# Side-chain changes in a nanobody against a bacterial translation initiation factor

The target was a bacterial translation initiation factor, or possibly one domain of it.

Target sequence: MQPASPPAIRIGRQTAGRGGKGVTVVVGLPLAGPQLEELCKTLKRKCGCGGTVRGRTIEIQGDQRDRLVAELLALGYRDVKKAGG

Starting nanobody (VHH): EVQLVESGGGLVQPGGSLRLSCAASGFTFFLYVMSWVRQAPGKGLEWIGRIFAMGRADYNPSLKSLVTISRDNSKNTLYLQMNSLRAEDTATYYCAREEYSVSTGTYIIDIWGQGTTVTVSS

The two are predicted to dock like this:
């Protein structure tokens, strides 16, 4: 199978609220409800940062894009990309 | 309590096949990389392979043609399918949980099962 699909998981940054830090937002996870909460808890621990599940996304405090790409790839997700800024 | 419990071992004839199972409990299974390791009598540990949370597996190249690792995240169960078994595949087979360290770029086994014994003999 060849033609590229868009990435399933995107990790972007939102700077709403300002201070320059903002949050890192993970979208496209193939998880719902309790699984998203468990993953969020794991990612907060790995990053040492606050975070929360919002709808079907995970938000982690600060700019953790590079770290979260590495952590999700290590879990075996393949279609993980940084998105925007 | 975190536990890994292997099953499915036993006596099998050369050329036969066997499927081992590993029941996981006490942790969020779908978030962990899992692996199989074996130890033949009088030998060291031999890593068989690992399976990632989403089902892709990496194998020890010397064993890749003989084994298939799979998982069922809805049942918290890890599997090892072995085919064309030979006497040299006689070993204790361990289910293991791996944790990734970004700082070292390596996986570390942090939880072991008690093992299940496979004997390949006429």
């Amino acid at each position: 199978m060849q033609p590229a699909s868009p990435p399933a998981i995107r990790i972007g940054r939102q700077t709403a609220g300002r201070g320059g830090k903002g949050v890192t937002v993970v979208v496209g996870l193939p998880l719902a409800g309790p699984q998203l909460e468990e993953l969020c808890k794991t990612l907060k621990r790995k990053c040492g940062c606050g975070g929360t599940v919002r709808g079907r996304t995970i938000e982690i405090q600060g700019d953790q894009r590079d770290r979260l790409v590495a952590e999700l790839l290590a879990l075996g997700y393949r279609d993980v990309k940084k998105a925007g800024g | 309590e975190v536990q890994l419990v292997e099953s499915g071992g036993g006596l099998v004839q050369p050329g036969g096949s066997l499927r081992l199972s590993c029941a996981a409990s006490g942790f969020t299974f779908f978030l962990y990389v899992m692996s199989w390791v074996r130890q033949a009598p009088g030998k060291g540990l031999e890593w068989i392979g690992r399976i990632f949370a989403m089902g892709r597996a990496d194998y020890n190249p010397s064993l890749k043609s003989l084994v298939t690792i799979s998982r069922d995240n809805s049942k918290n169960t890890l599997y090892l399918q072995m085919n064309s078994l030979r006497a040299e595949d006689t070993a204790t087979y361990y289910c293991a949980r791996e944790e990734y360290s970004v700082s070292t770029g390596t996986y570390i086994i942090d939880i072991w099962g008690q093992g299940t014994t496979v004997t390949v003999s006429s």

The target site was largely helical. One stretch presented Gln35, Glu38, Leu39, Thr42 and the basic pair Arg45 and Lys46. Another ran from Arg67 to Leu75 and led into a loop of Gly76, Tyr77 and Arg78. The nanobody met this surface with all three of its binding loops, CDR1, CDR2 and CDR3. Numbering is sequential along each chain and follows no antibody scheme.

Every binding verdict was computed from predicted structures, and nothing was measured. Each round changed the baseline, meaning the best design up to that point.

## Round 1: Leu31→Gln and Phe52→Met

In the binder, Leu31 of CDR1 lay against target Glu38 and Leu39, and Phe52 of CDR2 against target Leu75 and Gly76. The variant with Leu31→Gln and Phe52→Met was predicted to bind worse, and the starting design stayed. The variant could not be placed reliably on the target. Lost hydrophobic contact was a plausible cause, at either position.

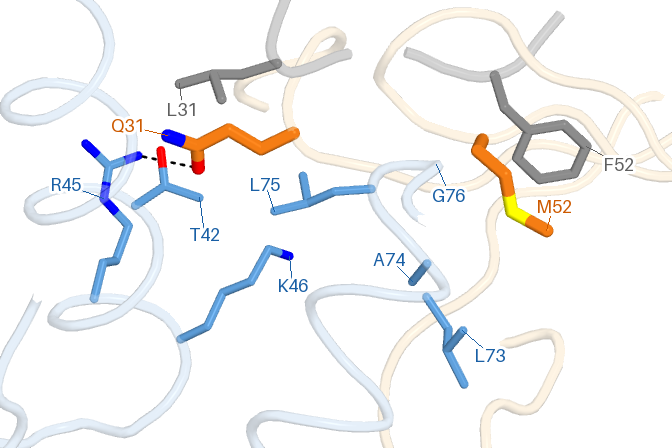
Leu31→Gln and Phe52→Met near target Thr42, Leu75 and Gly76, with old side chains gray, new ones orange and target residues blue. Here and below, any dashes link polar atoms that lie close in one sampled model; the text counts only contacts that most of the models share.

## Round 2: Leu31→Trp and Val102→Gln

Leu31→Trp enlarged the side chain facing target Glu38 and Leu39, while Val102→Gln replaced a CDR3 residue resting on target Arg67. The prediction was that the pair weakened binding, so it was dropped. With no trustworthy pose, I could only suspect crowding by the tryptophan or the loss of valine's nonpolar contact.

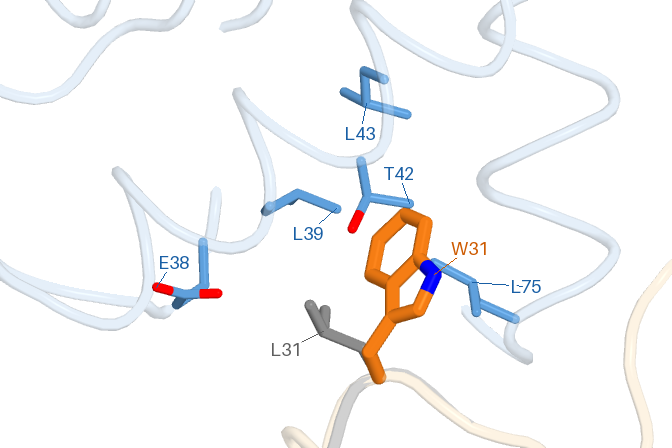
Leu31→Trp, laid onto the baseline pose, beside target Glu38, Leu39 and Thr42.

## Round 3: Arg56→Tyr and Val102→Trp

Binder Arg56 in CDR2 touched target Arg78 despite their like charges, and Val102 touched target Arg67. The binder bearing Arg56→Tyr and Val102→Trp was modelled to stick less well than the baseline and was discarded. Its position was uncertain. Any relief of charge repulsion may have been outweighed by the bulk of tryptophan.

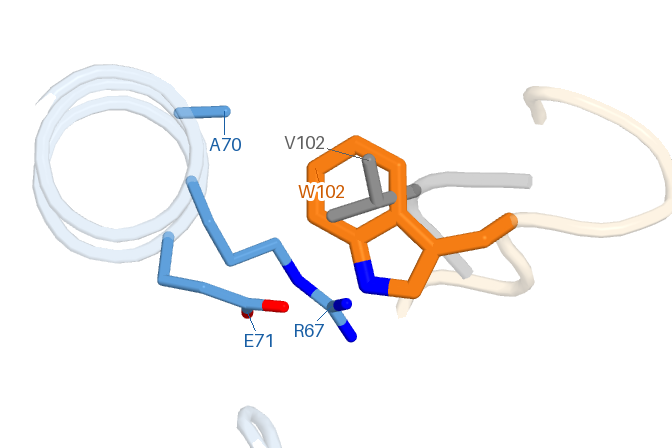
Val102→Trp, overlaid on the baseline pose, with target Arg67, Ala70 and Glu71.

## Round 4: Tyr32→Asp and Glu99→Arg

Binder Tyr32 only grazed target Arg45, whereas Glu99 formed a salt bridge with target Lys46. Once Tyr32→Asp and Glu99→Arg were in the sequence, predicted affinity was lower, and neither was kept. No dependable pose emerged. Putting a positive charge opposite two basic residues seemed the likelier problem, although the aspartate could have contributed.

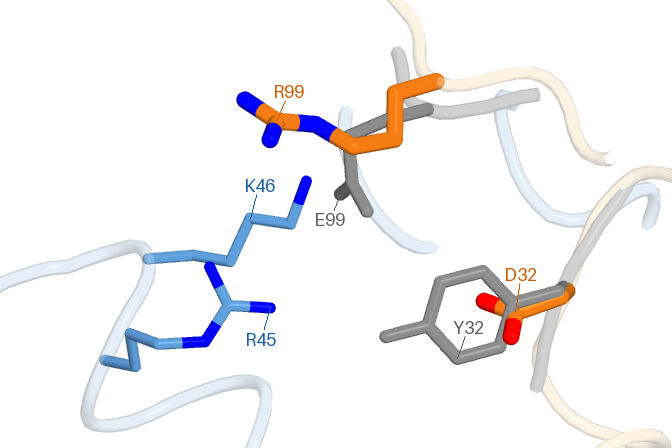
Tyr32→Asp and Glu99→Arg, set onto the baseline pose, near target Arg45 and Lys46.

## Round 5: Met54→Glu and Tyr107→Ile

Met54 in CDR2 sat against target Gly76 and Tyr77, and Tyr107 in CDR3 hydrogen-bonded to the backbone of target Ala74. The variant with Met54→Glu and Tyr107→Ile was computed to bind worse, leaving the baseline in place. Its contacts could not be read with confidence. A charge in a packing position could have been costly, as could the removal of the aromatic ring.

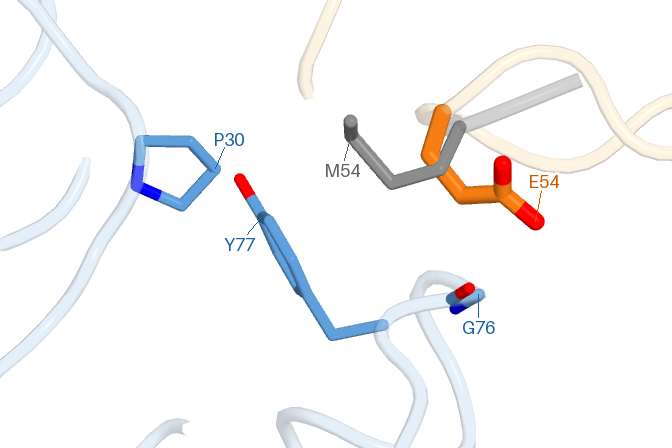
Met54→Glu with target Pro30, Gly76 and Tyr77.

## Round 6: Met54→Val

Met54→Val, on its own, shortened the side chain against target Gly76 and Tyr77. The prediction was that it strengthened binding, and it entered the baseline. Valine kept both contacts, and binder Tyr107 now also packed against target Ala74. I inferred that a compact, β-branched hydrophobe fitted this loop with less flexibility to lose than methionine, perhaps letting the binder settle closer.

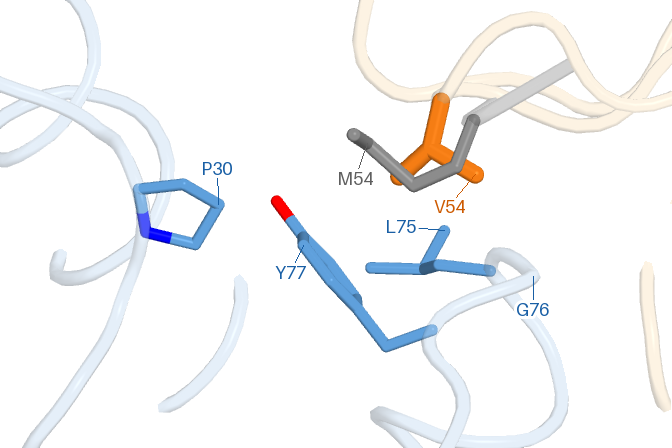
Met54→Val beside target Leu75, Gly76 and Tyr77.

## Round 7: Phe30→Tyr and Val54→Glu

Binder Phe30 rested on target Gln35 and Glu38, and Val54 on target Gly76 and Tyr77. The binder bearing Phe30→Tyr and Val54→Glu was predicted to stick far less well than the baseline and was set aside. It had no reliable pose. Glutamate at 54 had now appeared in two losses, suggesting a cost for burying charge there, but each time it had a partner.

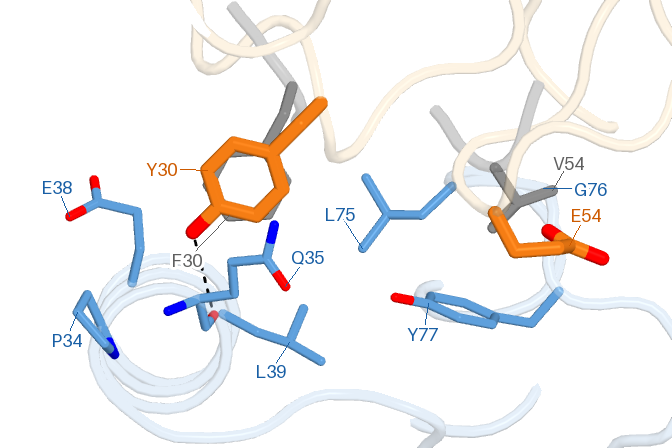
Phe30→Tyr and Val54→Glu with target Gln35, Glu38, Gly76 and Tyr77.

## Round 8: Leu31→Trp and Val54→Leu

Leu31→Trp added bulk at the contact with target Glu38 and Leu39, and Val54→Leu added a carbon at the contact with target Gly76 and Tyr77. With both in the sequence, expected affinity was much lower, and the baseline stood. The complex was too uncertain to interpret. Both residues remained hydrophobic, so size or shape seemed the likelier issue.

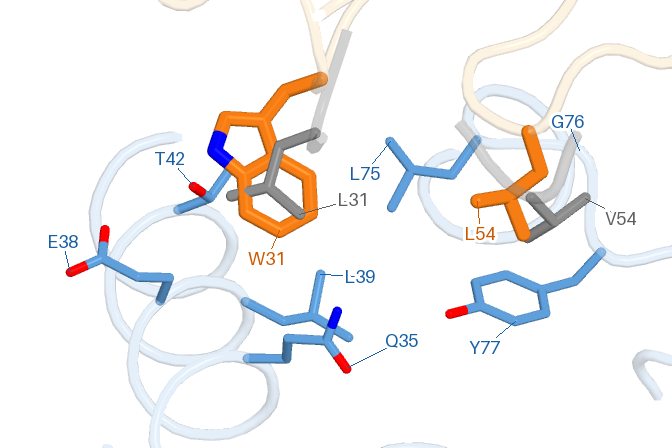
Leu31→Trp and Val54→Leu among target Glu38, Leu39, Gly76 and Tyr77.

## Round 9: Arg56→Ser and Tyr107→Phe

In this baseline, Arg56 hydrogen-bonded to the backbone of target Gly76 and lay against target Arg78. Tyr107 both contacted target Ala74 and bonded to its backbone. The variant with Arg56→Ser and Tyr107→Phe was predicted to bind about as well and was not adopted. Serine only brushed Gly76, while phenylalanine stayed against Ala74. The two lost hydrogen bonds were apparently worth little, or were offset by reduced charge repulsion.

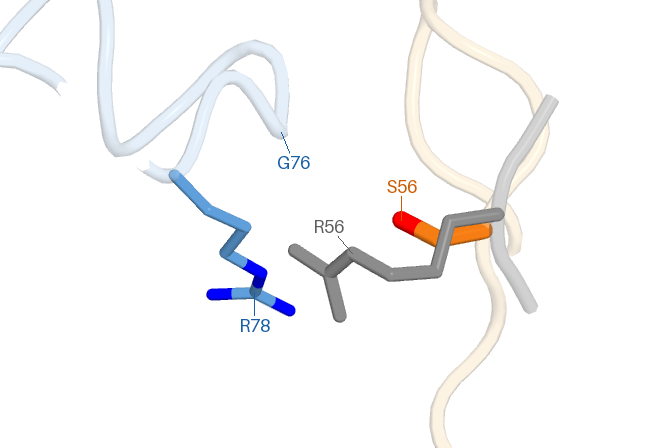
Arg56→Ser near target Gly76 and Arg78.

## Round 10: Arg56→Trp

Arg56→Trp put a large neutral ring in place of the arginine touching target Gly76 and Arg78. The prediction was that binding was essentially unchanged, so arginine stayed. Tryptophan kept the hydrogen bond to the Gly76 backbone and leaned on both target residues. Since removing the charge brought no clear gain, the neighbouring arginines were probably not a serious liability.

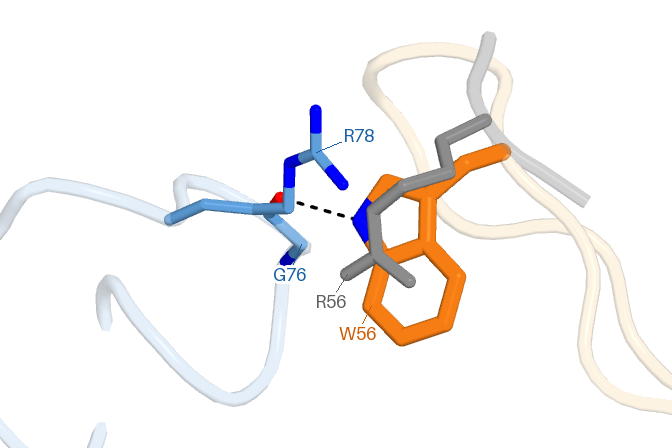
Arg56→Trp with target Gly76 and Arg78.

## Round 11: Phe30→Gln and Val33→Met

In CDR1, Phe30 covered target Gln35 and Glu38, and Val33 made marginal contact with target Ala74. The binder bearing Phe30→Gln and Val33→Met was modelled to stick far worse than the baseline and was dropped. No convincing pose was found. It may have missed the broad aromatic surface, or lacked room for methionine.

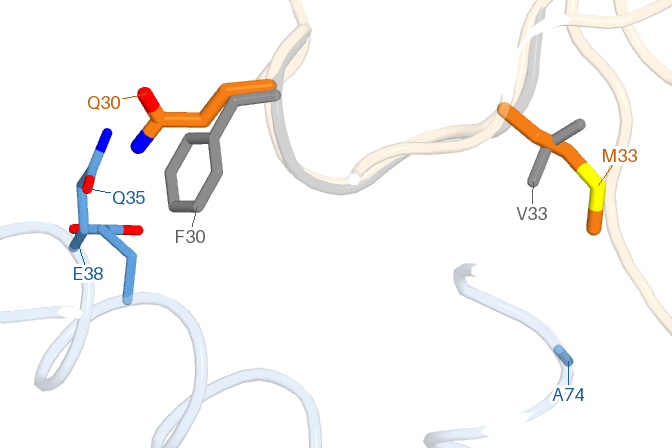
Phe30→Gln and Val33→Met, laid onto the baseline pose, with target Gln35, Glu38 and Ala74.

## Round 12: Phe52→Leu and Ser103→Asp

Binder Phe52 lay against target Leu75 and Gly76, while Ser103 in CDR3 had no consistent partner. Once Phe52→Leu and Ser103→Asp were in the sequence, predicted affinity was higher, and both were carried forward. Leucine kept the ring's contacts, and Asp103 formed a salt bridge with target Arg67. Elsewhere, Val54 gained a backbone-to-backbone hydrogen bond with target Leu75, and Arg56 stopped packing against target Arg78. The new charge pair was an attractive explanation, but the smaller leucine may also have helped CDR2 seat itself.

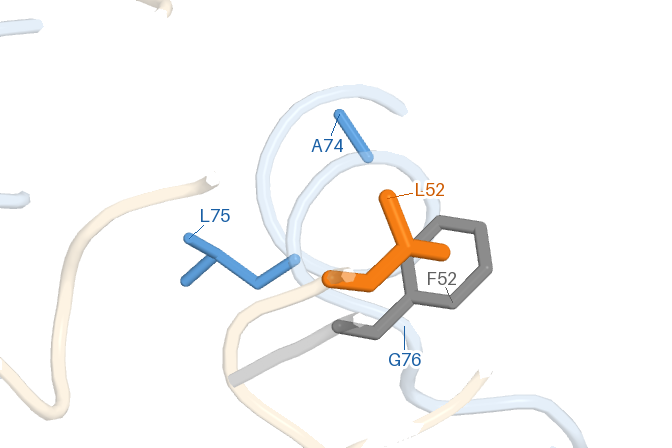
Phe52→Leu beside target Ala74, Leu75 and Gly76.

## Round 13: Val54→Asn

Binder Val54 now joined its backbone bond to target Leu75 with contacts to target Gly76 and Tyr77. The Val54→Asn variant was computed to bind far worse, and valine was retained. The variant had no well-defined pose, but this single change tied the loss to position 54. Asparagine is close to valine in size, so its polarity or its lack of β-branching was probably responsible.

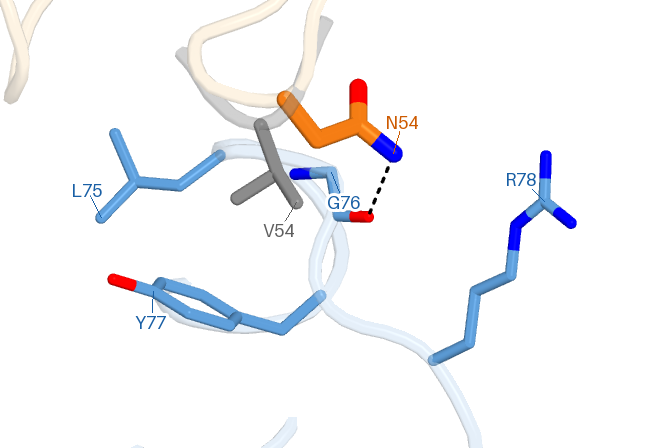
Val54→Asn with target Leu75, Gly76 and Tyr77.

## Round 14: Thr28→Pro and Tyr100→Phe

Thr28 in CDR1 touched and hydrogen-bonded to target Glu38. Tyr100 in CDR3 rested on target Ala74 and bonded through its own backbone to target Lys46. The prediction was that Thr28→Pro with Tyr100→Phe strengthened binding, and this became the baseline. Proline stayed against Glu38 without the hydrogen bond, and phenylalanine kept both of tyrosine's interactions. The contacts did not explain the gain. Proline may have stiffened CDR1, or the ring may have been easier to bury without its hydroxyl.

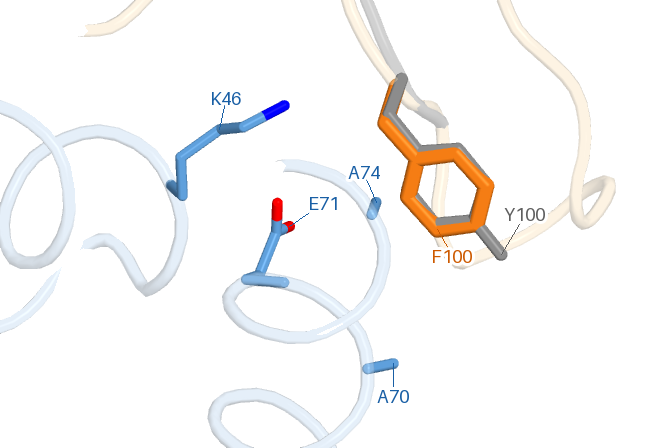
Tyr100→Phe near target Lys46, Ala70 and Ala74.

## Round 15: Leu31→Ile and Glu99→Trp

Binder Leu31 still met target Glu38 and Leu39, and Glu99 now formed salt bridges with both target Arg45 and Lys46. With Leu31→Ile and Glu99→Trp in the sequence, expected affinity was much lower, and the pair was rejected. Isoleucine kept leucine's contacts and added target Thr42. Tryptophan lay against Lys46, but both salt bridges were gone, which I took to be the more likely cause.

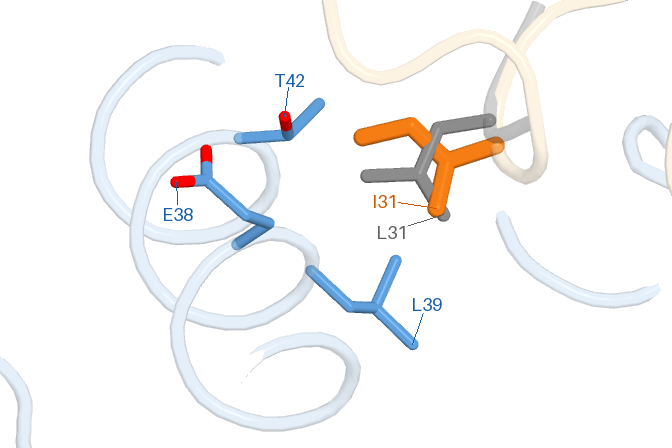
Leu31→Ile beside target Glu38, Leu39 and Thr42.

## Round 16: Tyr107→Phe

Tyr107→Phe removed the hydroxyl from a residue that touched target Ala74 and hydrogen-bonded to its backbone. The binder bearing it was predicted to stick about as well as the baseline, so tyrosine remained. The ring kept its contact without the bond. As in round 9, the hydroxyl seemed dispensable, perhaps because such a bond largely replaces one to water.

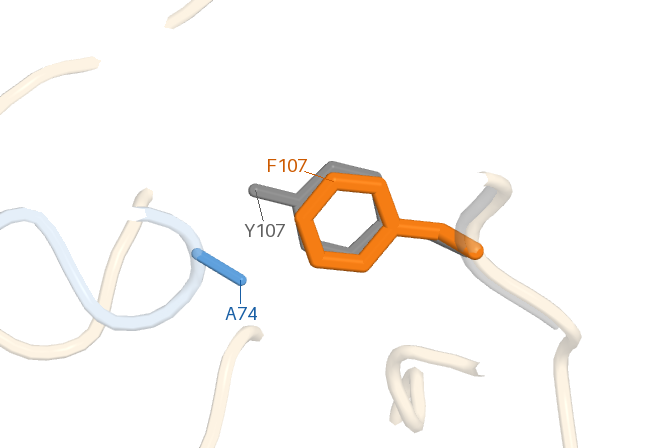
Tyr107→Phe with target Ala74.

## The best design: Thr28→Pro, Phe52→Leu, Met54→Val, Tyr100→Phe and Ser103→Asp

The design from round 14 was the best overall. It was predicted to bind far better than the start, although its modelled interface was only moderately confident.

Final sequence: EVQLVESGGGLVQPGGSLRLSCAASGFPFFLYVMSWVRQAPGKGLEWIGRILAVGRADYNPSLKSLVTISRDNSKNTLYLQMNSLRAEDTATYYCAREEFSVDTGTYIIDIWGQGTTVTVSS

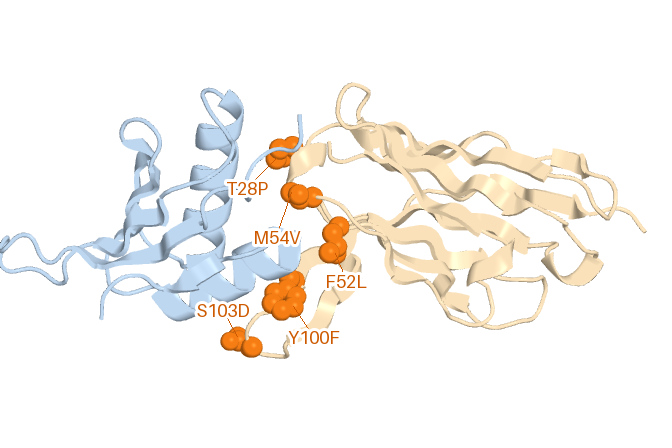
The whole final complex, with the target pale blue, the binder pale orange and the side chains that differ from the start as orange spheres.

## What this target wants from a binder

At target Leu75 to Tyr77, the predictions favored a compact, nonpolar CDR2, with Leu52 against Gly76 and the backbones of Ala53 and Val54 bonded to that of Leu75. Binder position 54 gave the cleanest evidence, since valine beat methionine and far outdid asparagine as single changes.

In CDR3 they favored acids opposite the target's basic residues, with Glu99 facing Arg45 and Lys46, and Asp103 facing Arg67. Binder rings at 100 and 107 covered target Ala74, and Val102 met target Arg67, Ala70 and Glu71. In CDR1, nonpolar Pro28, Phe30 and Leu31 gathered around target Glu38, while Tyr32 hydrogen-bonded to target Arg45. Binder position 56 tolerated serine or tryptophan, and 107 did not need its hydroxyl.

The predictions argued against polar or charged side chains at binder position 54. More tentatively, because these changes came in pairs, they also argued against losing the acid at 99, putting tryptophan at 31 or 102, or placing glutamine at 30, 31 or 102.